A minibinder for a Pseudomonadota polymerase beta nucleotidyltransferase domain

This site posed a problem of mixed chemistry: exposed leucines and phenylalanines lay among acidic and basic side chains, so a binder had to cover nonpolar surface while accommodating the charges beside it. The target was a polymerase beta nucleotidyltransferase domain-containing protein from Pseudomonadota, and the starting design was a helical minibinder of 86 residues. All structures and binding effects described here, however plausible, were computed rather than measured.

Target sequence: MHAALETLTLSPEQLEIIRQILHRHVPQYAVWAFGSRTKGTAKPYSDLDLAVITTREPLPLSVHADLTDAFSESDLPWKVDLADWQLLSEAFRTEIAKHYVVLQKADKTNRLPENPRPPKH

Starting binder: RRRRRRRRRRRRLENMSERDFFELIAELAESSYRQLLRLREDRGEGDEEARRLAERAFNETFRRQLEVYYPEYIEAQRRRRRRRRR

Structure prediction before any mutation:
């Protein structure tokens, strides 16, 4: 279930920092926020949980590391934890899909997945 | 004090020791593990069941990261050796 952007417990300035980093490093991918900051249970020091919605292959290691470093070097007051969708277990993907906020849409005209993972069998 | 020599960003796979490579992969896997634990705790699941699921998912994620990234690392090392010989 996809929640509205306003439910994120982030300041407008923090959101802008996040969006600029995501756009610079992974502009072609959808990125979802999940976890406590999307549910109203975050504490001031709570981490931000992000998933880069990779579709066929995970991010190259250099891209993943650079994105991690960019968040670590930013002025954000808490950690940003990144998940690569293709590297996650099915169970993890199912949990994320129960409640998330879209921070970045995919850059292409590809259709967004309406169901995170429809079973074929 | 705000000395950021970011121009010496040399964390390229070709220049990375094997120890540094494995430390990076472990760091990425640990991040994913903590994310999963927090998701399970938020749902109020029994601690032992949640830990077992998180540990299994962590092992699968770590193994898959190695399967994907170790060949990239080895190829980068081989390219560096060829350039040094030629």

Substitutions were always in the binder. Each variant was built from and compared with the current lead, initially the starting design.

1. L39H replaced a leucine in the binder's second helix that rested against target F34 and F92. The variant was predicted to bind as well as the current lead, which was kept. Histidine left both rings for target E95, and the hydrogen bond from binder S31 to target D81 disappeared. The new contact may have offset these losses.

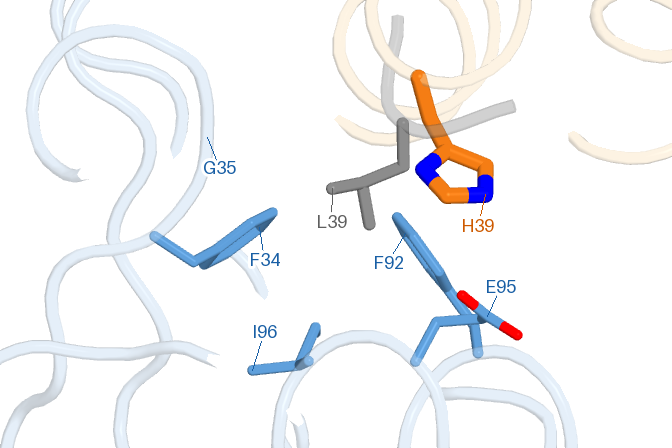
L39H near target F34, F92 and E95, with the old side chain gray, the new one orange and target residues blue. The close-ups each come from a single predicted structure, whose polar contacts are dashed; a bond that most other predictions lack is treated as absent in the text.

2. I25V shortened a second-helix residue that lay against target L61. Binding held steady, per the model, and the lead stood. Valine only grazed L61, suggesting that close contact from this position mattered little.

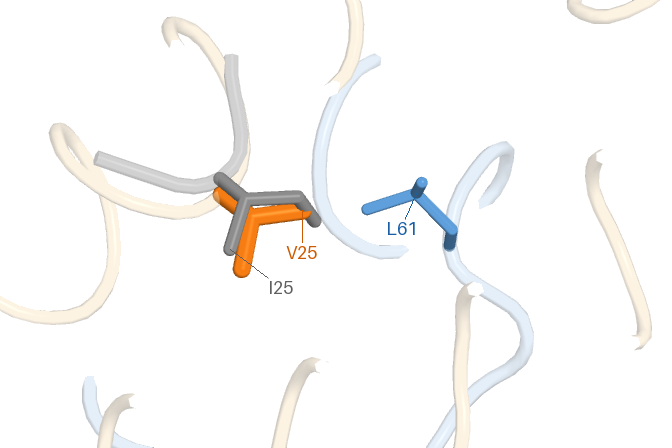
I25V beside target L61.

3. Y69K removed a third-helix tyrosine that hydrogen-bonded to the backbone of target L59 and touched target L61 and L87. The predicted outcome was a less stable complex, and lysine was dropped. It kept none of those contacts and merely brushed target P58. A flexible, charged chain was probably a poor replacement for a ring among leucines.

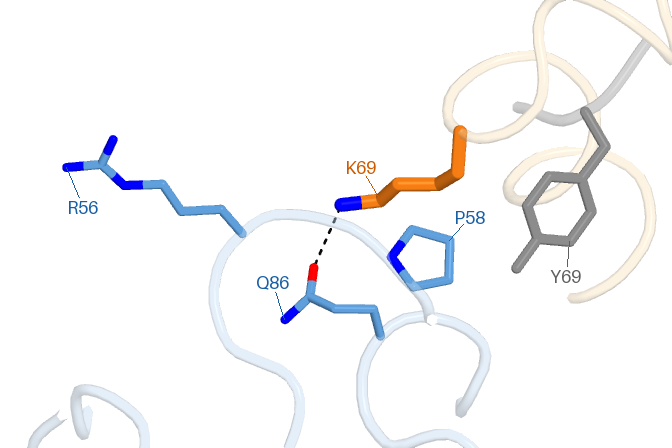
Y69K near target R56, P58 and Q86, with the old binder laid onto the new pose.

4. S31F put a large ring in place of a second-helix serine hydrogen-bonded to target D81. The variant was expected to bind less tightly and was set aside. Phenylalanine reached target F34, D49, D81 and F92, but the pose shifted, and binder F21, L24 and I25 all lost target L61. Making room for the ring apparently cost packing elsewhere.

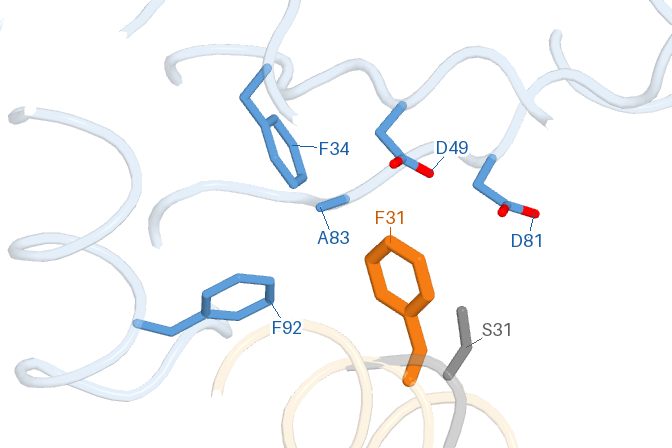
S31F among target F34, D49, D81 and F92, with the old binder laid onto the new pose.

5. F21P/R43T/E60Q changed three binder residues: F21 had touched target L61, R43 had formed a salt bridge with target E95 near target K98, and E60 had skimmed target S89. Modelled binding fell sharply, and the set was discarded. No reliable pose emerged. Proline could have disturbed the second helix, but no substitution could be blamed individually.

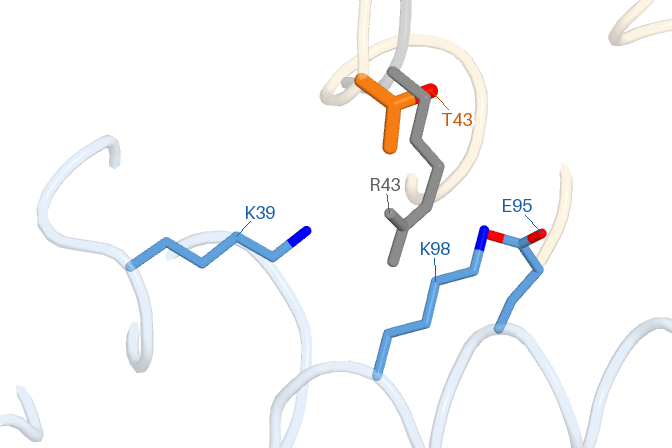
R43T near target K39, E95 and K98.

6. F21E changed only that phenylalanine against target L61. The complex was predicted to be greatly destabilized, so F21 stayed. Glutamate still touched L61, while binder S31 lost its bond to target D81 and binder R64 left target L87. A carboxylate against a leucine probably paid for shedding water without gaining a polar partner.

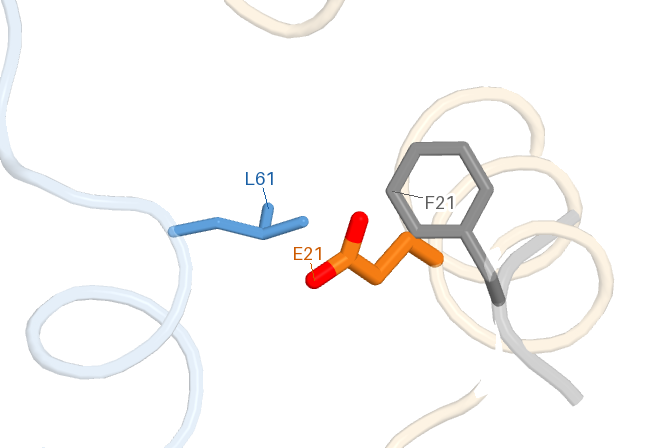
F21E beside target L61.

7. R9H replaced a loop arginine that formed a salt bridge with target D69. Predicted binding matched that of the current lead, which remained. Histidine instead touched and hydrogen-bonded to target D66, so one polar contact seemed to serve as well as another here.

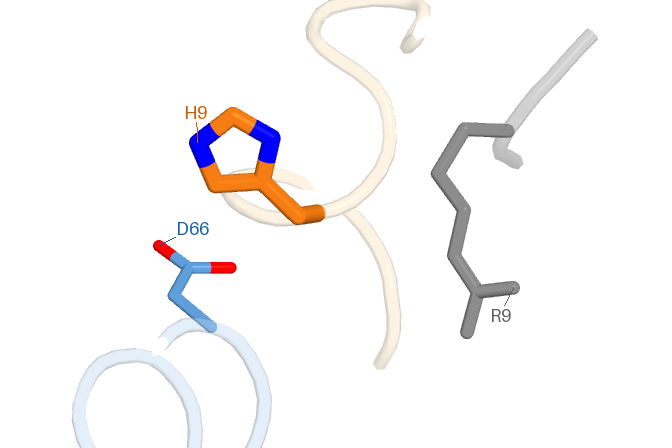
R9H beside target D66, with the old binder laid onto the new pose.

8. Q35L replaced a second-helix glutamine that lay against target F34, D81 and F92 and hydrogen-bonded to target D49 and the D81 backbone. Binding dropped steeply, per the model, and the variant was rejected. The binder could not be placed with confidence. Leucine has similar bulk but no amide, which suggested that the hydrogen bonds helped seat this helix.

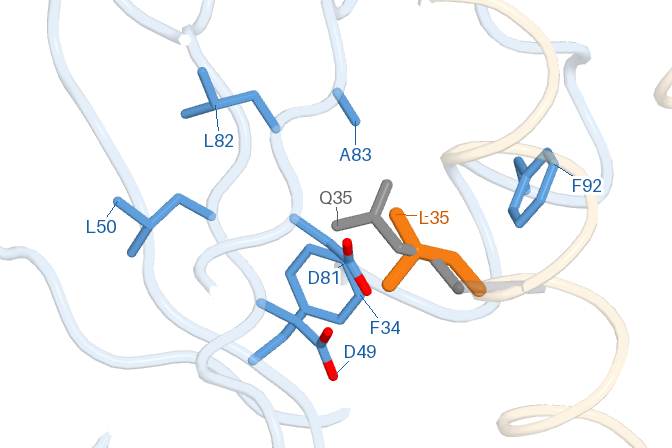
Q35L among target F34, D49, D81 and F92.

9. Y69W enlarged the ring that contacted target L61 and L87 and bonded to the backbone of target L59. The predicted outcome was a more stable complex, and this became the current lead. Tryptophan kept those interactions and added target H64, while binder R12 and R40 also gained contacts. The indole probably covered more surface while still supplying a hydrogen-bond donor.

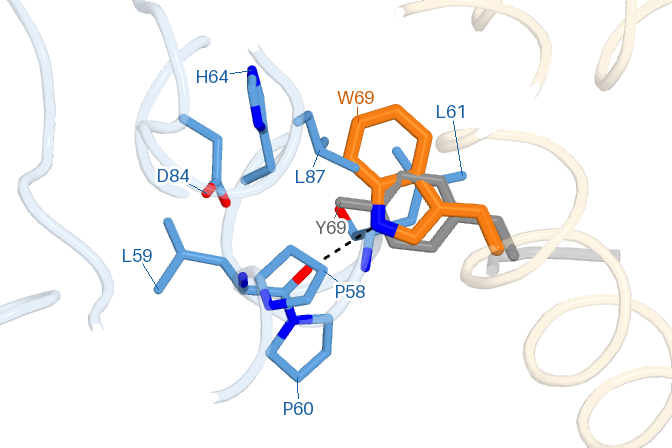
Y69W among target L59, L61, H64 and L87.

10. S31K lengthened the serine, which in the current lead made only glancing contact with target D81. The variant was expected to bind more tightly and was carried forward. Lysine lay along D81 and formed a salt bridge with it, although binder R38 lost its bridges to target D49 and D81. A slender cation apparently suited this acidic spot better than phenylalanine had.

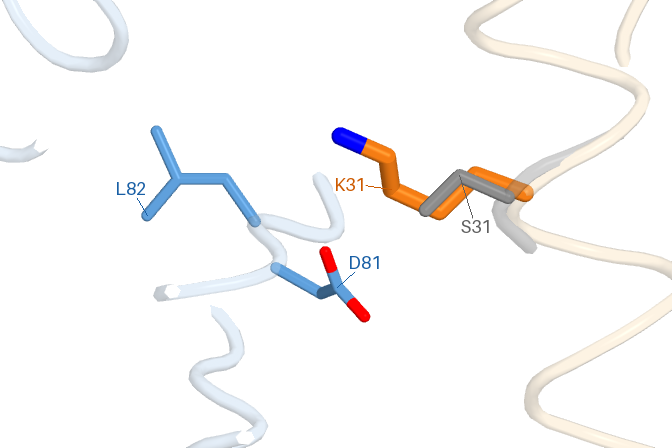
S31K beside target D81 and L82.

11. R43F replaced the second-helix arginine that paired with target E95, bonded to its backbone and touched target K98, with target K39 also nearby. Modelled binding dropped, and arginine was retained. Phenylalanine contacted only K39. Although binder R38 regained its salt bridges, an uncharged ring seemed ill suited to this charged patch.

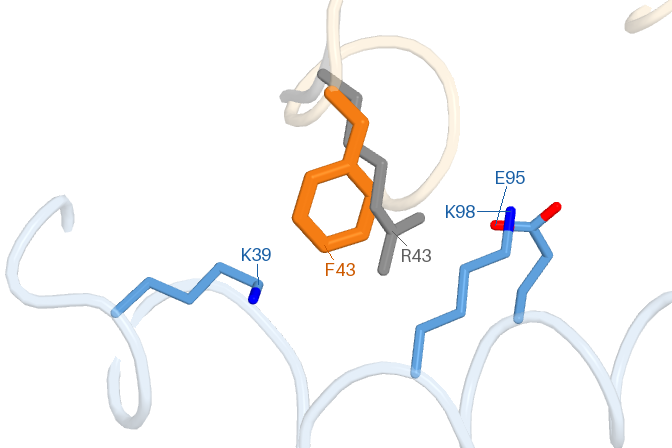
R43F near target K39, E95 and K98.

12. R43E reversed the charge of the same arginine, the partner of target E95. Computed stability was about unchanged, and the lead stood. Glutamate formed a salt bridge with target K98 while sitting near the like charge of E95. With both signs available on the target, either charge could evidently find a partner.

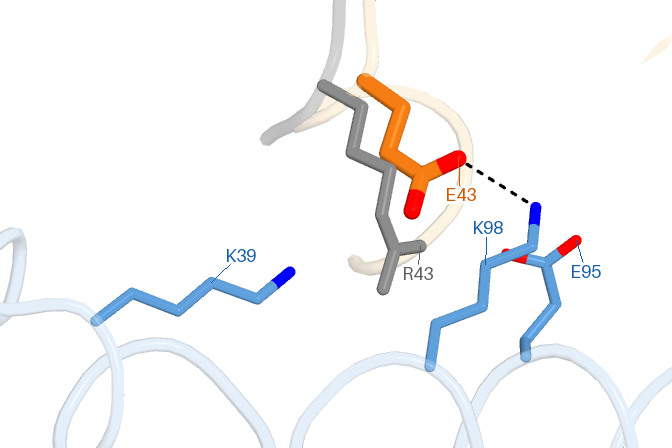
R43E near target K39, E95 and K98.

13. W69V shrank the tryptophan that spanned target L61, H64 and L87 and bonded to the L59 backbone. The variant was predicted to bind far less tightly and was dropped. Valine kept only L61, and binder R12 lost its contacts too. Nonpolar character alone was apparently insufficient without the ring's reach and hydrogen bond.

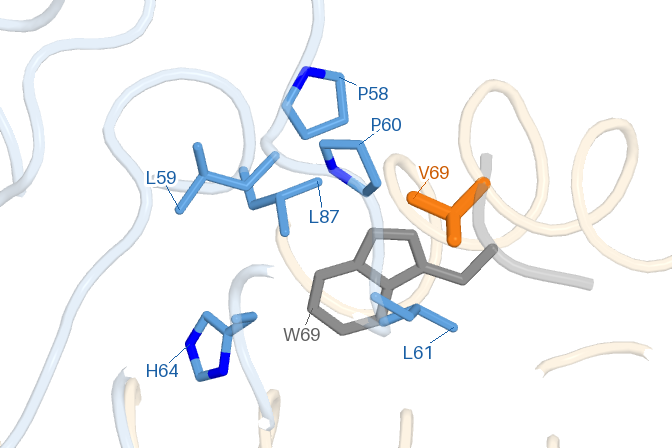
W69V among target L59, L61, H64 and L87.

14. R12Y replaced a loop arginine that touched target A65 and formed salt bridges with target D66 and D69. Binding held steady, per the model, leaving the lead in place. Tyrosine kept only A65, and binder L28 lost target H64. The salt bridges probably contributed little, as is common for ion pairs exposed to water.

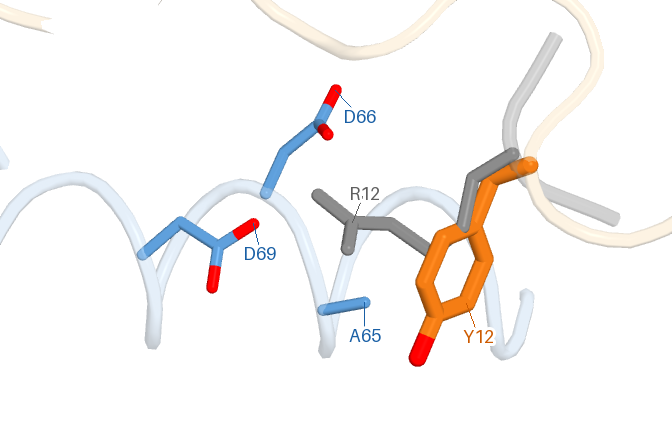
R12Y near target A65, D66 and D69.

15. L36V shortened a second-helix leucine lying against target F92 and E95. The predicted outcome was a much less stable complex, so leucine stayed. Valine kept F92 but lost E95, and binder R12 again lost its contacts. These changes hardly explained so large an effect; valine's lower helix propensity may have contributed.

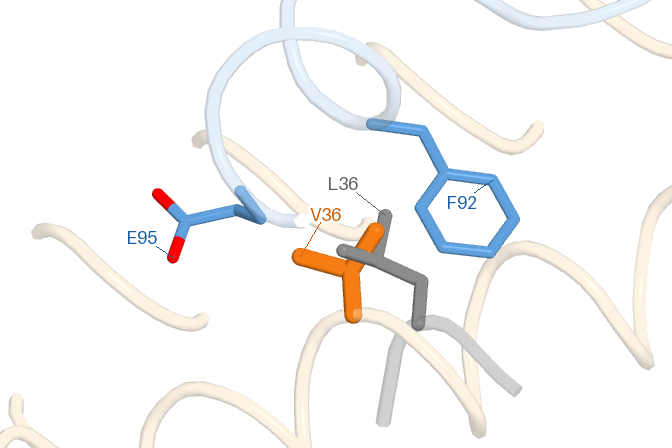
L36V beside target F92 and E95.

16. R5A/L13P/F62Y altered a loop leucine that touched target L61, along with first-helix R5 and third-helix F62, neither of which had a lasting target contact. The variant was expected to bind more tightly and became the current lead. Proline touched target L61 and S62, while A5 and Y62 made no consistent contact. Elsewhere, binder L36 gained target A91 and binder D42 paired with target K39, though binder L24 left target L61. Proline may have stiffened the loop, but the credit could not be divided among the three.

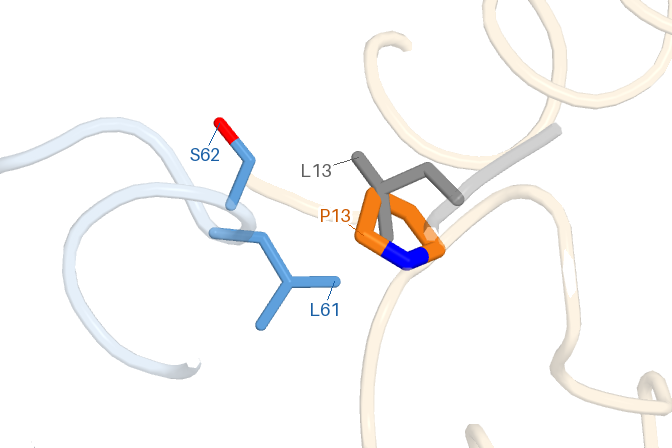
L13P beside target L61 and S62.

17. L28A/R43L/R64K changed binder L28, which touched target H64; R43, which paired with target E95; and third-helix R64, which touched target L87 and bonded to the L88 backbone. Modelled binding fell sharply, and the set was rejected. Alanine lost H64 and leucine only brushed the charged patch, whereas lysine preserved the arginine's contacts. The first two were therefore the likelier causes, though neither was tested alone.

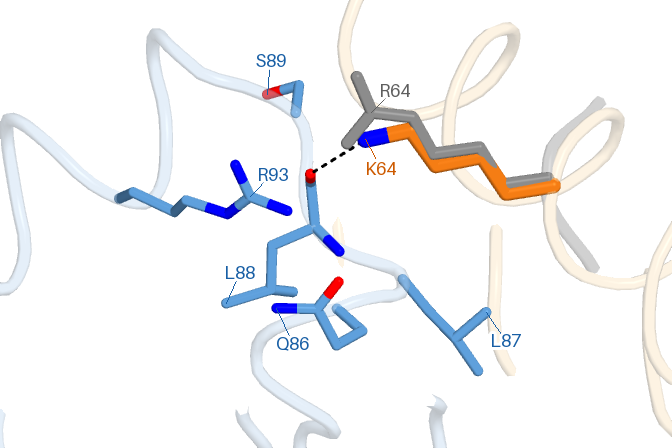
R64K near target L87, L88 and R93.

18. Q35L/E41R/E60T replaced the glutamine that touched target F34 and F92 and bonded to target D49, together with E41, which had no regular target contact, and E60, which touched target S89. The complex was predicted to be destabilized, and the lead was kept. L35 retained both rings but lost the hydrogen bond, R41 made no lasting contact, and T60 still touched S89. Binder L39 also lost target E95 and I96. The result agreed with that of Q35L alone, though the other substitutions may have contributed.

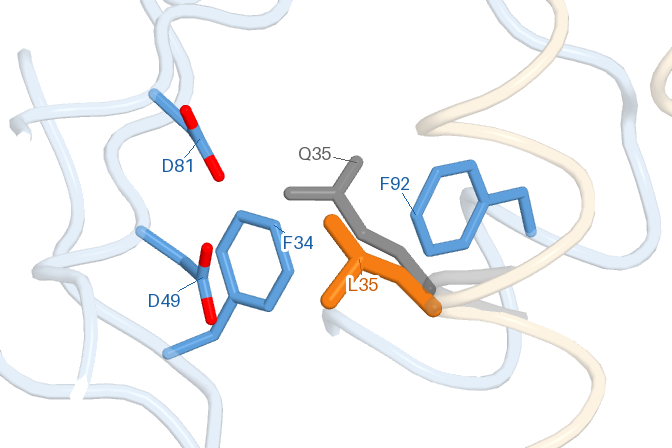
Q35L among target F34, D49, D81 and F92.

19. R64L replaced the arginine that touched target L87, bonded to the L88 backbone and sat near the like charge of target R93. The variant was predicted to bind as well as the current lead, which stood. Leucine kept only L87. Either the hydrogen bond mattered little, or relief from repulsion offset its loss.

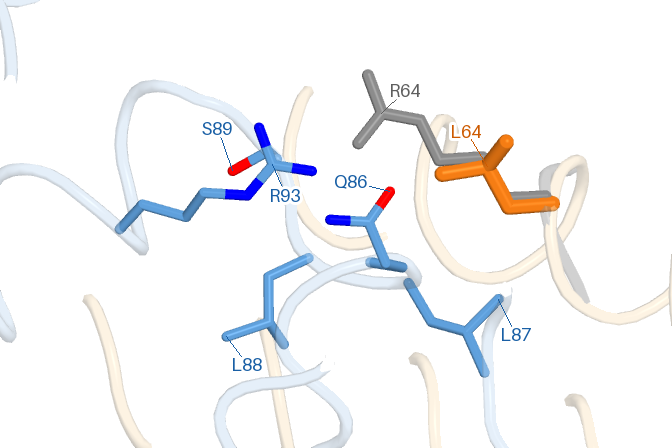
R64L near target L87, L88 and R93.

The best design overall was variant 16, carrying R5A/L13P/S31K/F62Y/Y69W. It was predicted to bind far better than the starting design, with a confidently modelled interface.

Final binder: RRRRARRRRRRRPENMSERDFFELIAELAEKSYRQLLRLREDRGEGDEEARRLAERAFNETYRRQLEVWYPEYIEAQRRRRRRRRR

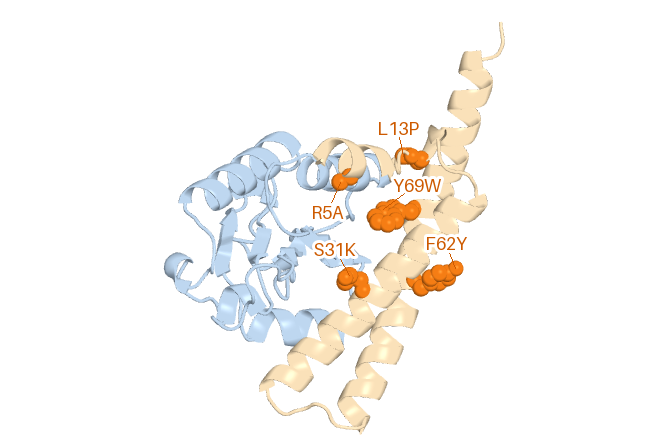
The whole final complex, with the target pale blue, the binder pale orange and side chains that differ from the start as orange spheres.

The predictions favored a binder that covered two nonpolar patches on this target. Around target L61, H64 and L87, they favored a large aromatic hydrogen-bond donor at binder position 69, with tryptophan reaching the target L59 backbone, and phenylalanine at position 21. Around target F34 and F92, they favored leucine at position 36, glutamine at 35 to bond with target D49, and lysine at 31 to pair with target D81. Position 43 accepted either charge between target E95 and K98, and positions 9, 12, 25, 39 and 64 each tolerated the single substitution tried. Proline at 13 was favored only in company with A5 and Y62. The choices to avoid, by these predictions, were lysine or valine at 69, an acid at 21, phenylalanine at 31 or 43, leucine at 35 and valine at 36.